# Reshaping a minibinder against CpdA

A loop tryptophan, with a phenylalanine and a second tryptophan close by, marks this site on the 3',5'-cyclic adenosine monophosphate phosphodiesterase CpdA from Alphaproteobacteria. All structures here are predicted, and every binding outcome is computed from them rather than measured.

Target sequence: MTTIIHLSDVHFGDADATRLVAALEAIKALEPDCLVLTGDLTQQGKAQEFADAVRWLAQLDLPIVGCPGNHDTPMFNLPARLFRPFGRFEALGMRSAWQSSDGWVEVIAATTALGTQWTFDWSQGDYGQASVRQALDNLAQSTAKIRLLAVHHPPETPPGAYVKSNPRGLLQFNQWLAQTCRPDLLLCGHVHGYFDFSAAATQGLRVLTVPSLASRRERGAGSGFAVIRLKHGDHAIRPEMHRFSEGHYRPS

Starting 67-residue minibinder: GRRLRLLAVFRLKFGADVFVFEIEDDEDDEYEYAVFVFYDGKPYVFGIEDEEYLERFLEYLRRESVN

Folding the sequences together gives this model.
């Protein structure tokens, strides 16, 4: 049995301290094998926000697979934003890949977030980046039977979501899927809500998003994370949503 | 077509020109503002979500401006 925690959009700098403590306790009690972070760890990409995030994450003592979100680029340092937009995130040393000890599951993270772009299209993400192709190549070579891709942006706005997601590069991504492999599940953040749906823009890839873990700006969806339990020999993926209510994160 | 209304222009100490716009055609975008940075003959573009973040960004630009 492999237990993966999927959390996202923590927004250190805006996160609620009580919720962060409660999340830490709930996650530890689940004794997970791996944590997947799908971006927006920080609110403004500030060095202090990353320092606070490191302190919190270190308490989990877990393998962490992560990708950046758009808020993980420095808002107040244009040279860094232009030339090393995710340098502070990368300095955290998160894993880009993890495989379960039984070999059944592999998770690979890739970057869809952008520090800047050079076109007039204001899209909030790009699936056509080199890291996405590399992640798909690595998943195609994987011996795991369940293959997960973690990125910040869902490929389309989930049905019923208030927050939009309209990344570019999906034509290129779909060509790459045909050339490499189709992941069994995309793990995403960005939309600050729990959605589990088949994305038409990717010819039916299954997408899971989660709410913000602890942001004070919940956007009406509440705070939460997902628990994914994967049994060797079982291809079913049944995420369990945990939501903050009455001081605790609990299954909902 | 998006409509953009120019709000501010800055010349930064490291040699970039920065143009800040309000996005008037706010259909389905999370960004209310657009920032164009011209550096070494190349444009770079990104968005700002709302007025609170814009005000903080403008303060940063003023500190880094040569004007």
């Amino acid at each position: 049995m492999t237990t993966i925690i999927h959390l996202s959009d923590v927004h250190f700098g805006d996160a609620d301290a009580t919720r962060l403590v409660a999340a830490l306790e709930a996650i530890k009690a689940l004794e997970p094998d791996c944590l997947v972070l799908t971006g927006d760890l920080t609110q403004q990409g500030k060095a202090q926000e990353f320092a606070d995030a490191v302190r919190w994450l270190a308490q989990l003592d877990l393998p962490i697979v992560g990708c950046p979100g758009n808020h993980d680029t420095p808002m107040f340092n244009l040279p860094a934003r232009l030339f090393r937009p995710f340098g502070r995130f990368e300095a955290l040393g998160m894993r880009s890949a993890w495989q379960s000890s039984d070999g059944w599951v592999e998770v690979i993270a890739a970057t869809t977030a952008l520090g800047t772009q050079w076109t007039f299209d204001w899209s909030q993400g790009d699936y056509g980046q080199a890291s996405v192709r590399q992640a798909l190549d690595n998943l195609a070579q994987s011996t795991a039977k369940i293959r997960l891709l973690a990125v910040h942006h869902p490929p389309e706005t989930p049905p019923g979501a208030y927050v939009k997601s309209n990344p570019r590069g999906l034509l290129q991504f779909n060509q790459w899927l045909a050339q490499t492999c189709r992941p069994d599940l995309l793990l995403c953040g960005h939309v600050h809500g729990y959605f589990d749906f088949s994305a038409a823009a990717t010819q039916g890839l299954r997408v899971l998003t989660v709410p913000s873990l602890a942001s004070r700006r919940e956007r009406g969806a509440g705070s939460g994370f997902a628990v994914i339990r994967l049994k060797h020999g079982d291809h079913a993926i049944r995420p369990e949503m945990h939501r903050f209510s009455e001081g605790h994160y609990r299954p909902s | 077509g998006r409509r953009l209304r120019l709000l501010a222009v800055f010349r930064l100490k490291f040699g970039a020109d920065v143009f800040v716009f309000e996005i008037e055609d706010d259909e389905d975008d999370e960004y209310e503002y657009a920032v164009f940075v011209f550096y070494d003959g190349k444009p770079y573009v990104f968005g700002i979500e709302d007025e609170e973040y814009l005000e903080r960004f403008l303060e940063y630009l003023r500190r880094e401006s040569v004007n």

That tryptophan is Trp122, in the target loop that also carries Gln117, Trp118 and Phe120. The binder lays its strands against this loop and against a hydrophobic helical patch formed by target Leu78, Pro79, Leu82 and Phe83, while its own helix reaches target Met75 and Phe76. Each variant is compared with the reference, the best design so far.

## F14V/D28E/F46V

Predicted affinity falls with F14V/D28E/F46V. In the reference, binder Phe14 covers target Leu78, Pro79 and Leu82, binder Phe46 meets Leu78, Arg81 and Thr116, and binder Asp28 only grazes the target. The variant cannot be placed reliably, plausibly because valines cannot fill the space of these rings.

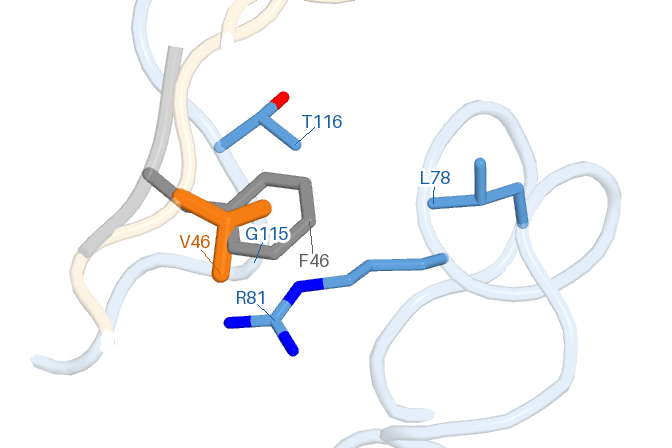
F46V overlaid on the earlier pose near target Leu78, Arg81 and Thr116, with the old side chain gray, the new orange and target residues blue. Here and below, any dashes link polar atoms that lie close in one sampled model; only those that persist from model to model count as bonds in the text.

## F36N/V37R/Y60M

F36N/V37R/Y60M also lowers predicted affinity. The binder's strand residues Phe36 and Val37 normally rest on target Phe120/Trp122 and Leu78 respectively, and its helical Tyr60 lies along Phe76 to Leu78. No dependable pose emerges; polar groups probably suit these greasy surfaces poorly.

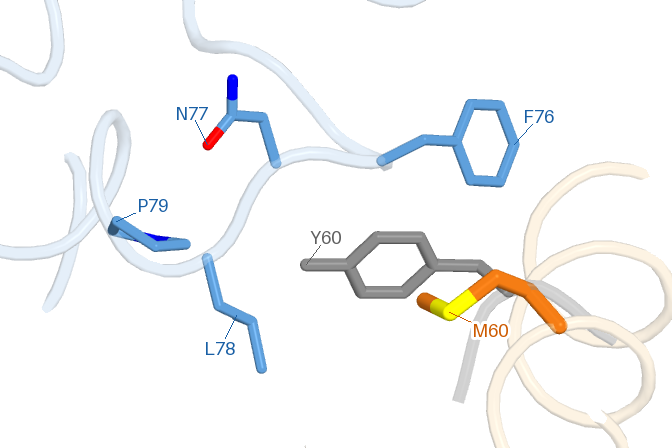
Y60M superimposed on the earlier pose beside target Phe76, Asn77 and Leu78.

## F14A/V37L

With F14A/V37L, predicted affinity is lower. Alanine removes the binder's ring from the helical patch, while leucine adds bulk beside target Leu78. Either could be responsible, and the binding geometry is too uncertain to tell.

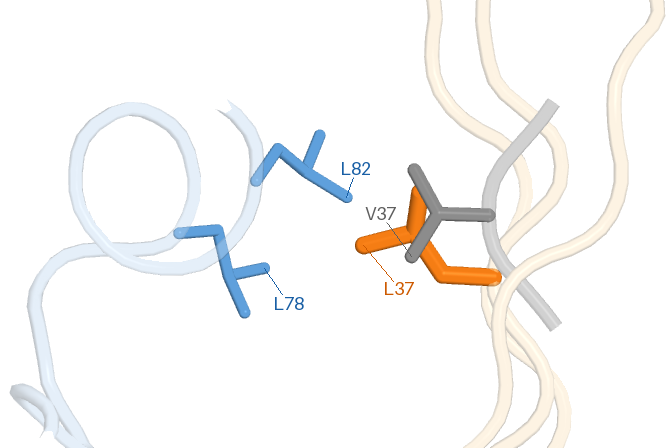
V37L beside target Leu78 and Leu82.

## E30K/Y31E/Y60D

Predicted affinity falls for E30K/Y31E/Y60D. In the reference, the binder's loop residues Glu30 and Tyr31 touch target Gln124, and its Tyr60 both packs against Leu78 and hydrogen-bonds to that residue's backbone. Aspartate seems a poor substitute, though the variant gives no trustworthy pose to inspect.

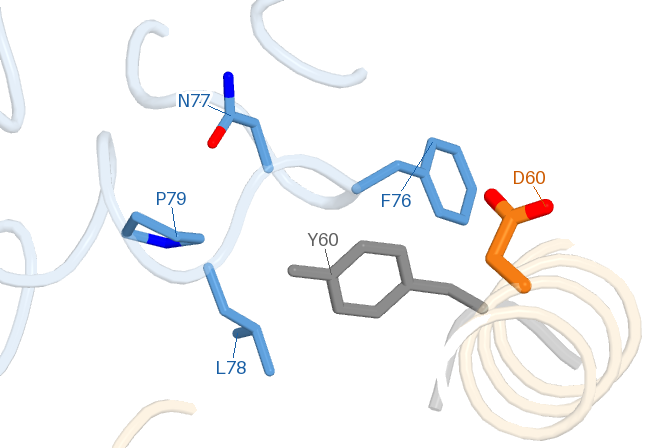
Y60D with target residues Phe76 through Pro79.

## R56E

Predicted affinity rises with R56E, which becomes the reference. This binder helix position keeps its contact with target Phe76 and gains a salt bridge to Lys46. Exchanging a positive charge for a negative one near that lysine is the likely benefit. Binder Leu4 also picks up target Phe120.

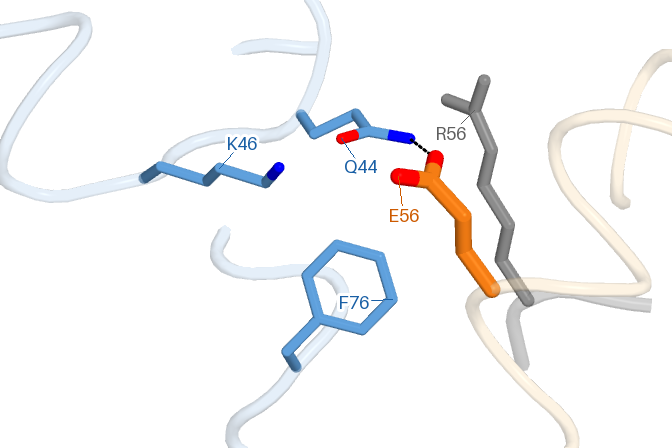
R56E near target Gln44, Lys46 and Phe76.

## E30L/Y44P/Y60E

The E30L/Y44P/Y60E variant has lower predicted affinity. Binder Glu30 is peripheral, but the other replacements remove the rings lying on target Leu82/Thr116 and Phe76 to Leu78. Proline may also distort the binder's fourth strand. The model finds no convincing placement.

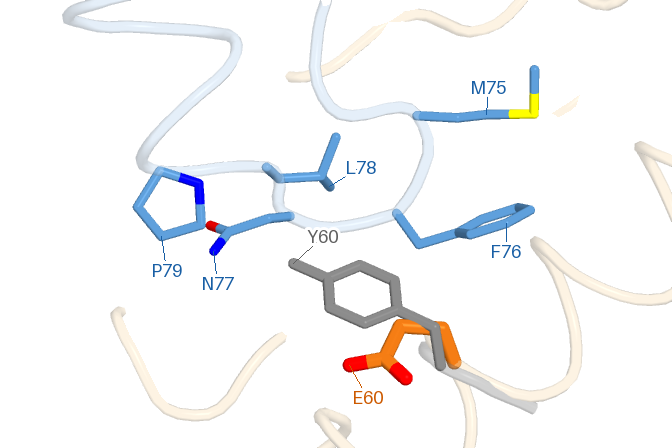
Y60E alongside target residues Met75 through Pro79.

## P43I/V45N

P43I/V45N brings predicted affinity down. On the binder's fourth strand, Asn45 retains the backbone pairing with target Gln117, adds hydrogen bonds to the Gln117 backbone and Trp122, and touches Trp118. However, binder Ile43 loses proline's contact with Trp118, and binder Phe14 leaves target Leu82. These losses may outweigh the new bonds.

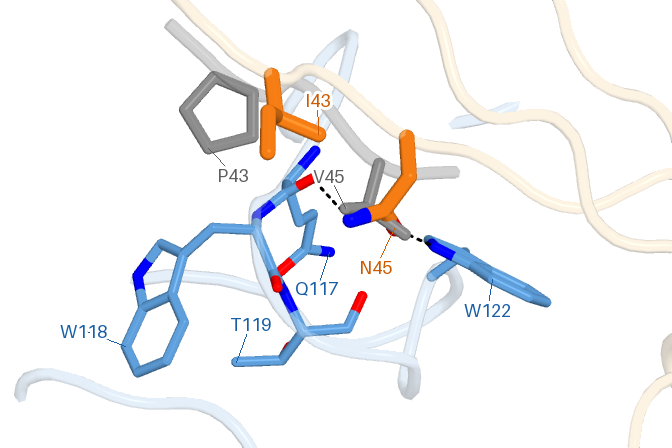
P43I and V45N against target Gln117, Trp118, Thr119 and Trp122.

## F57Y

Predicted affinity is higher with F57Y, and the replacement is kept. The ring on the binder helix still meets target Met75 and Phe76, though no longer Leu78, and the tyrosine hydrogen-bonds to the Met75 backbone. That bond may compensate for packing lost here and at target Leu82 and Asn77.

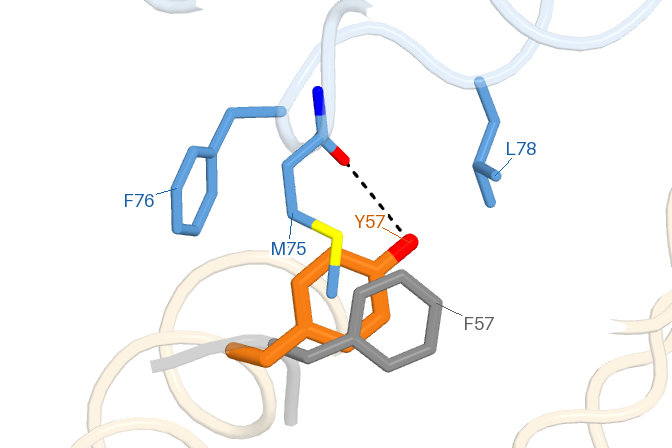
F57Y among target Met75, Phe76 and Leu78.

## L12M/Y53T

L12M/Y53T raises predicted affinity, so both replacements carry forward. Binder position 12 only brushes target Leu78 before and after. On the binder helix, Thr53 gives up tyrosine's packing against target Gln43, Gln44 and Arg217, so local contacts do not explain the gain. The binder may settle differently: it recovers target Leu82 and Asn77 and hydrogen-bonds to Gln124, while shedding some contact with Met75 and Trp122.

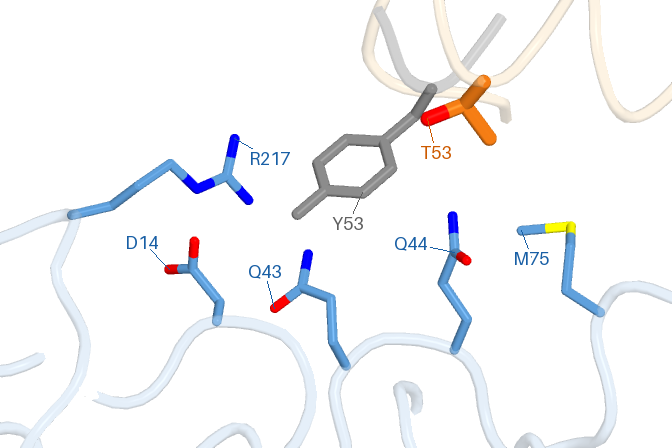
Y53T near target Gln43, Gln44, Met75 and Arg217.

## Y44Q/E56W

For Y44Q/E56W, predicted affinity falls. Binder Gln44 preserves the packing against target Leu82 and Thr116 and adds a hydrogen bond to Thr116. Binder Trp56 still touches target Phe76 but cannot form the Lys46 salt bridge, a likely cost. The bond to target Gln124 also disappears.

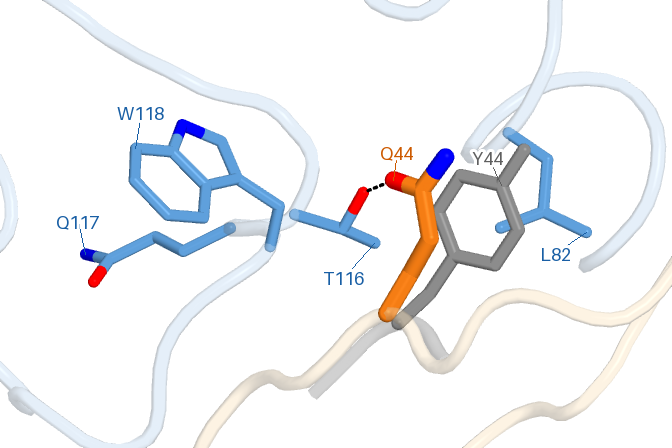
Y44Q beside target Leu82 and Thr116.

## R2L

R2L leaves predicted affinity about the same and is not retained. This binder loop residue moves from target Trp122 to Phe120, apparently an even trade between aromatic partners.

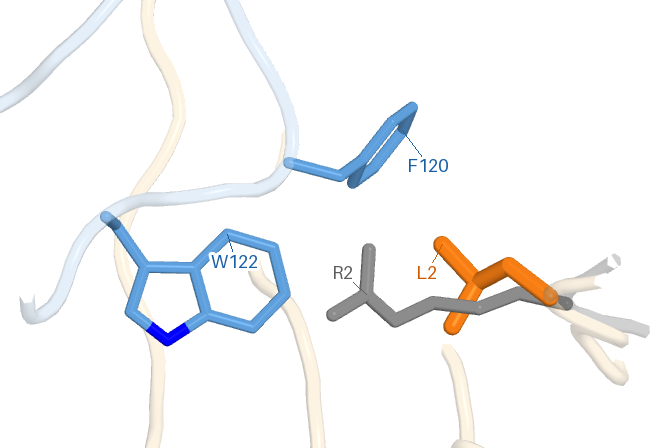
R2L with target Phe120 and Trp122.

## V37A/F46M

Predicted affinity is lower with V37A/F46M. Binder Ala37 keeps target Leu78 but no longer reaches Leu82, while binder Met46 keeps Arg81 and exchanges Leu78 for Met75. Thinner coverage of the helical patch may be the cause, along with lost hydrogen bonds to target His71 and Gln124.

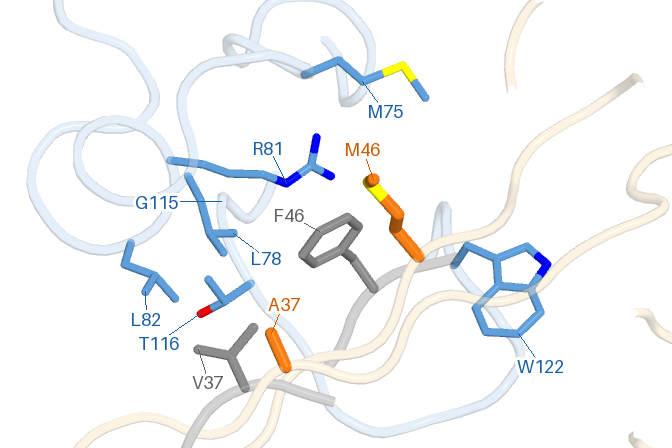
V37A and F46M around target Met75, Leu78, Arg81 and Leu82.

## A34R/V37Q

With A34R/V37Q, predicted affinity falls steeply. The original small, nonpolar side chains on the binder's third strand face target Trp122 and Leu78/Leu82. Longer, polar ones probably crowd these surfaces and are costly to bury, although no reliable complex is available to show it.

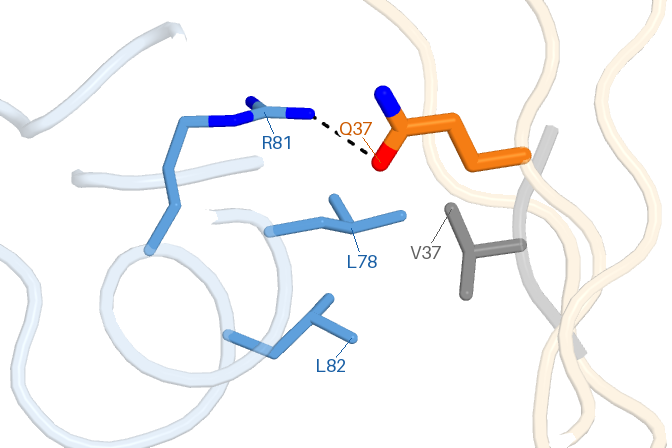
V37Q near target Leu78, Arg81 and Leu82.

## E56Y

E56Y on its own lowers predicted affinity. Binder Tyr56 maintains contact with target Phe76 but loses the Lys46 salt bridge. Arginine, tryptophan and tyrosine all reach Phe76 from here, so glutamate's advantage most likely lies in its charge.

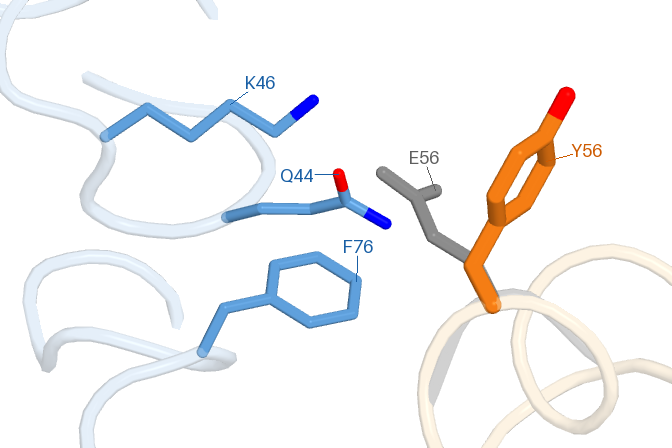
E56Y beside target Lys46 and Phe76.

## F36W

Predicted affinity is essentially unchanged by F36W, and the reference keeps Phe36. Either binder ring lies against target Phe120, and the larger one finds no additional partner.

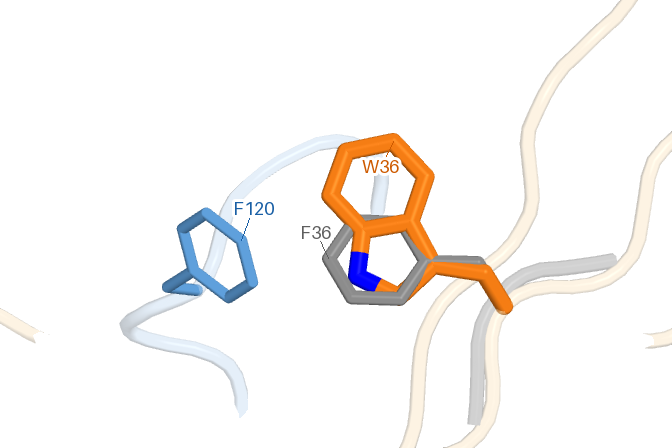
F36W against target Phe120.

## Y44H

With Y44H, predicted affinity holds roughly level, so the reference stands. Binder His44 still contacts target Leu82 and Thr116 and gains a hydrogen bond to Thr116, while the bond to target Gln124 is lost. This tolerance hints that position 56 was the problem in Y44Q/E56W.

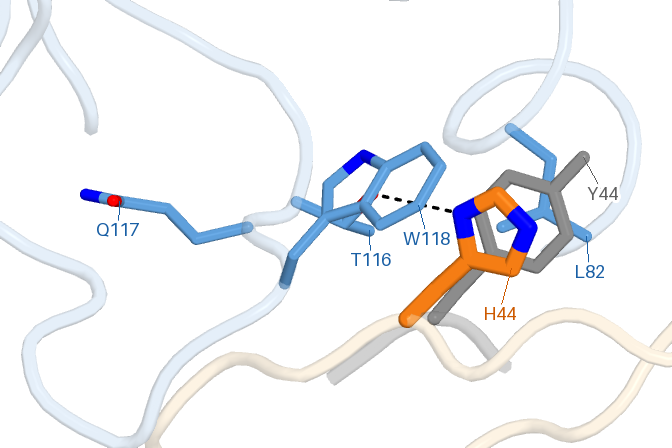
Y44H next to target Leu82 and Thr116.

## F14W/E27G/V45S

Predicted affinity rises with F14W/E27G/V45S, and all three are kept. Binder Trp14 extends the coverage of the helical patch to target Phe83. Binder Ser45 retains the pairing with target Gln117 and adds hydrogen bonds to the Gln117 and Thr119 backbones and to Trp122. Target Trp118 gains contacts with binder Ser45, Phe36 and Phe38, whereas binder position 27 has no persistent contact in either form. The contributions cannot be separated, and Asn45 made similar bonds in a variant that fared worse.

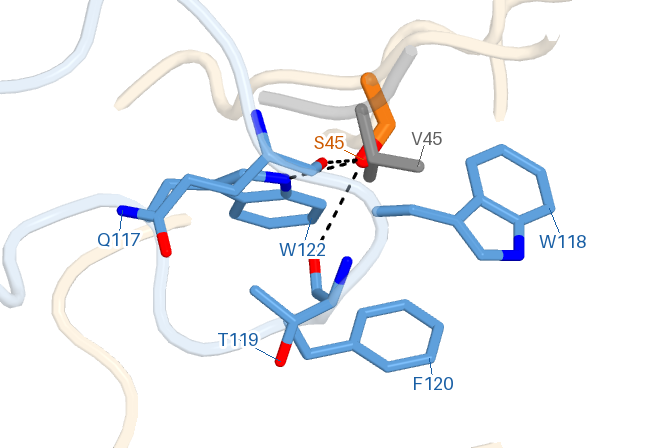
V45S within the target loop from Gln117 to Trp122.

## The final design and what CpdA asks of a binder

The best design is this last variant, combining L12M/F14W/E27G/V45S/Y53T/R56E/F57Y, with far higher predicted affinity than the start.

Final sequence: GRRLRLLAVFRMKWGADVFVFEIEDDGDDEYEYAVFVFYDGKPYSFGIEDEETLEEYLEYLRRESVN

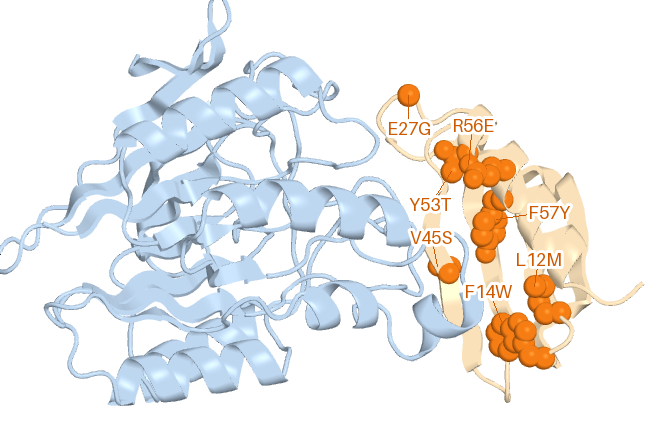
The final complex, with the target pale blue, the binder pale orange and side chains that differ from the start as orange spheres.

The predictions favor broad nonpolar coverage of the target's helical patch around Leu78: aromatics at binder positions 14 and 46, valine at 37 and tyrosine at 60. At the target's Trp122 loop, they favor backbone pairing through binder position 45, serine in the best design, supported by alanine at 34, an aromatic at 36 and proline at 43. Most of these preferences are inferred from combined replacements.

The cleanest evidence comes from the binder helix, where the predictions favor glutamate at 56, opposite target Lys46, and tyrosine at 57, against Met75 and Phe76, although its hydrogen bond does not persist in the final model. Binder positions 2, 36 and 44 allow some latitude, and 53 need not be large. The predictions disfavor shrinking the side chains over the helical patch, putting polar groups against it, adding proline at 44 or giving up the salt bridge. Extra hydrogen bonds alone do not ensure higher predicted affinity.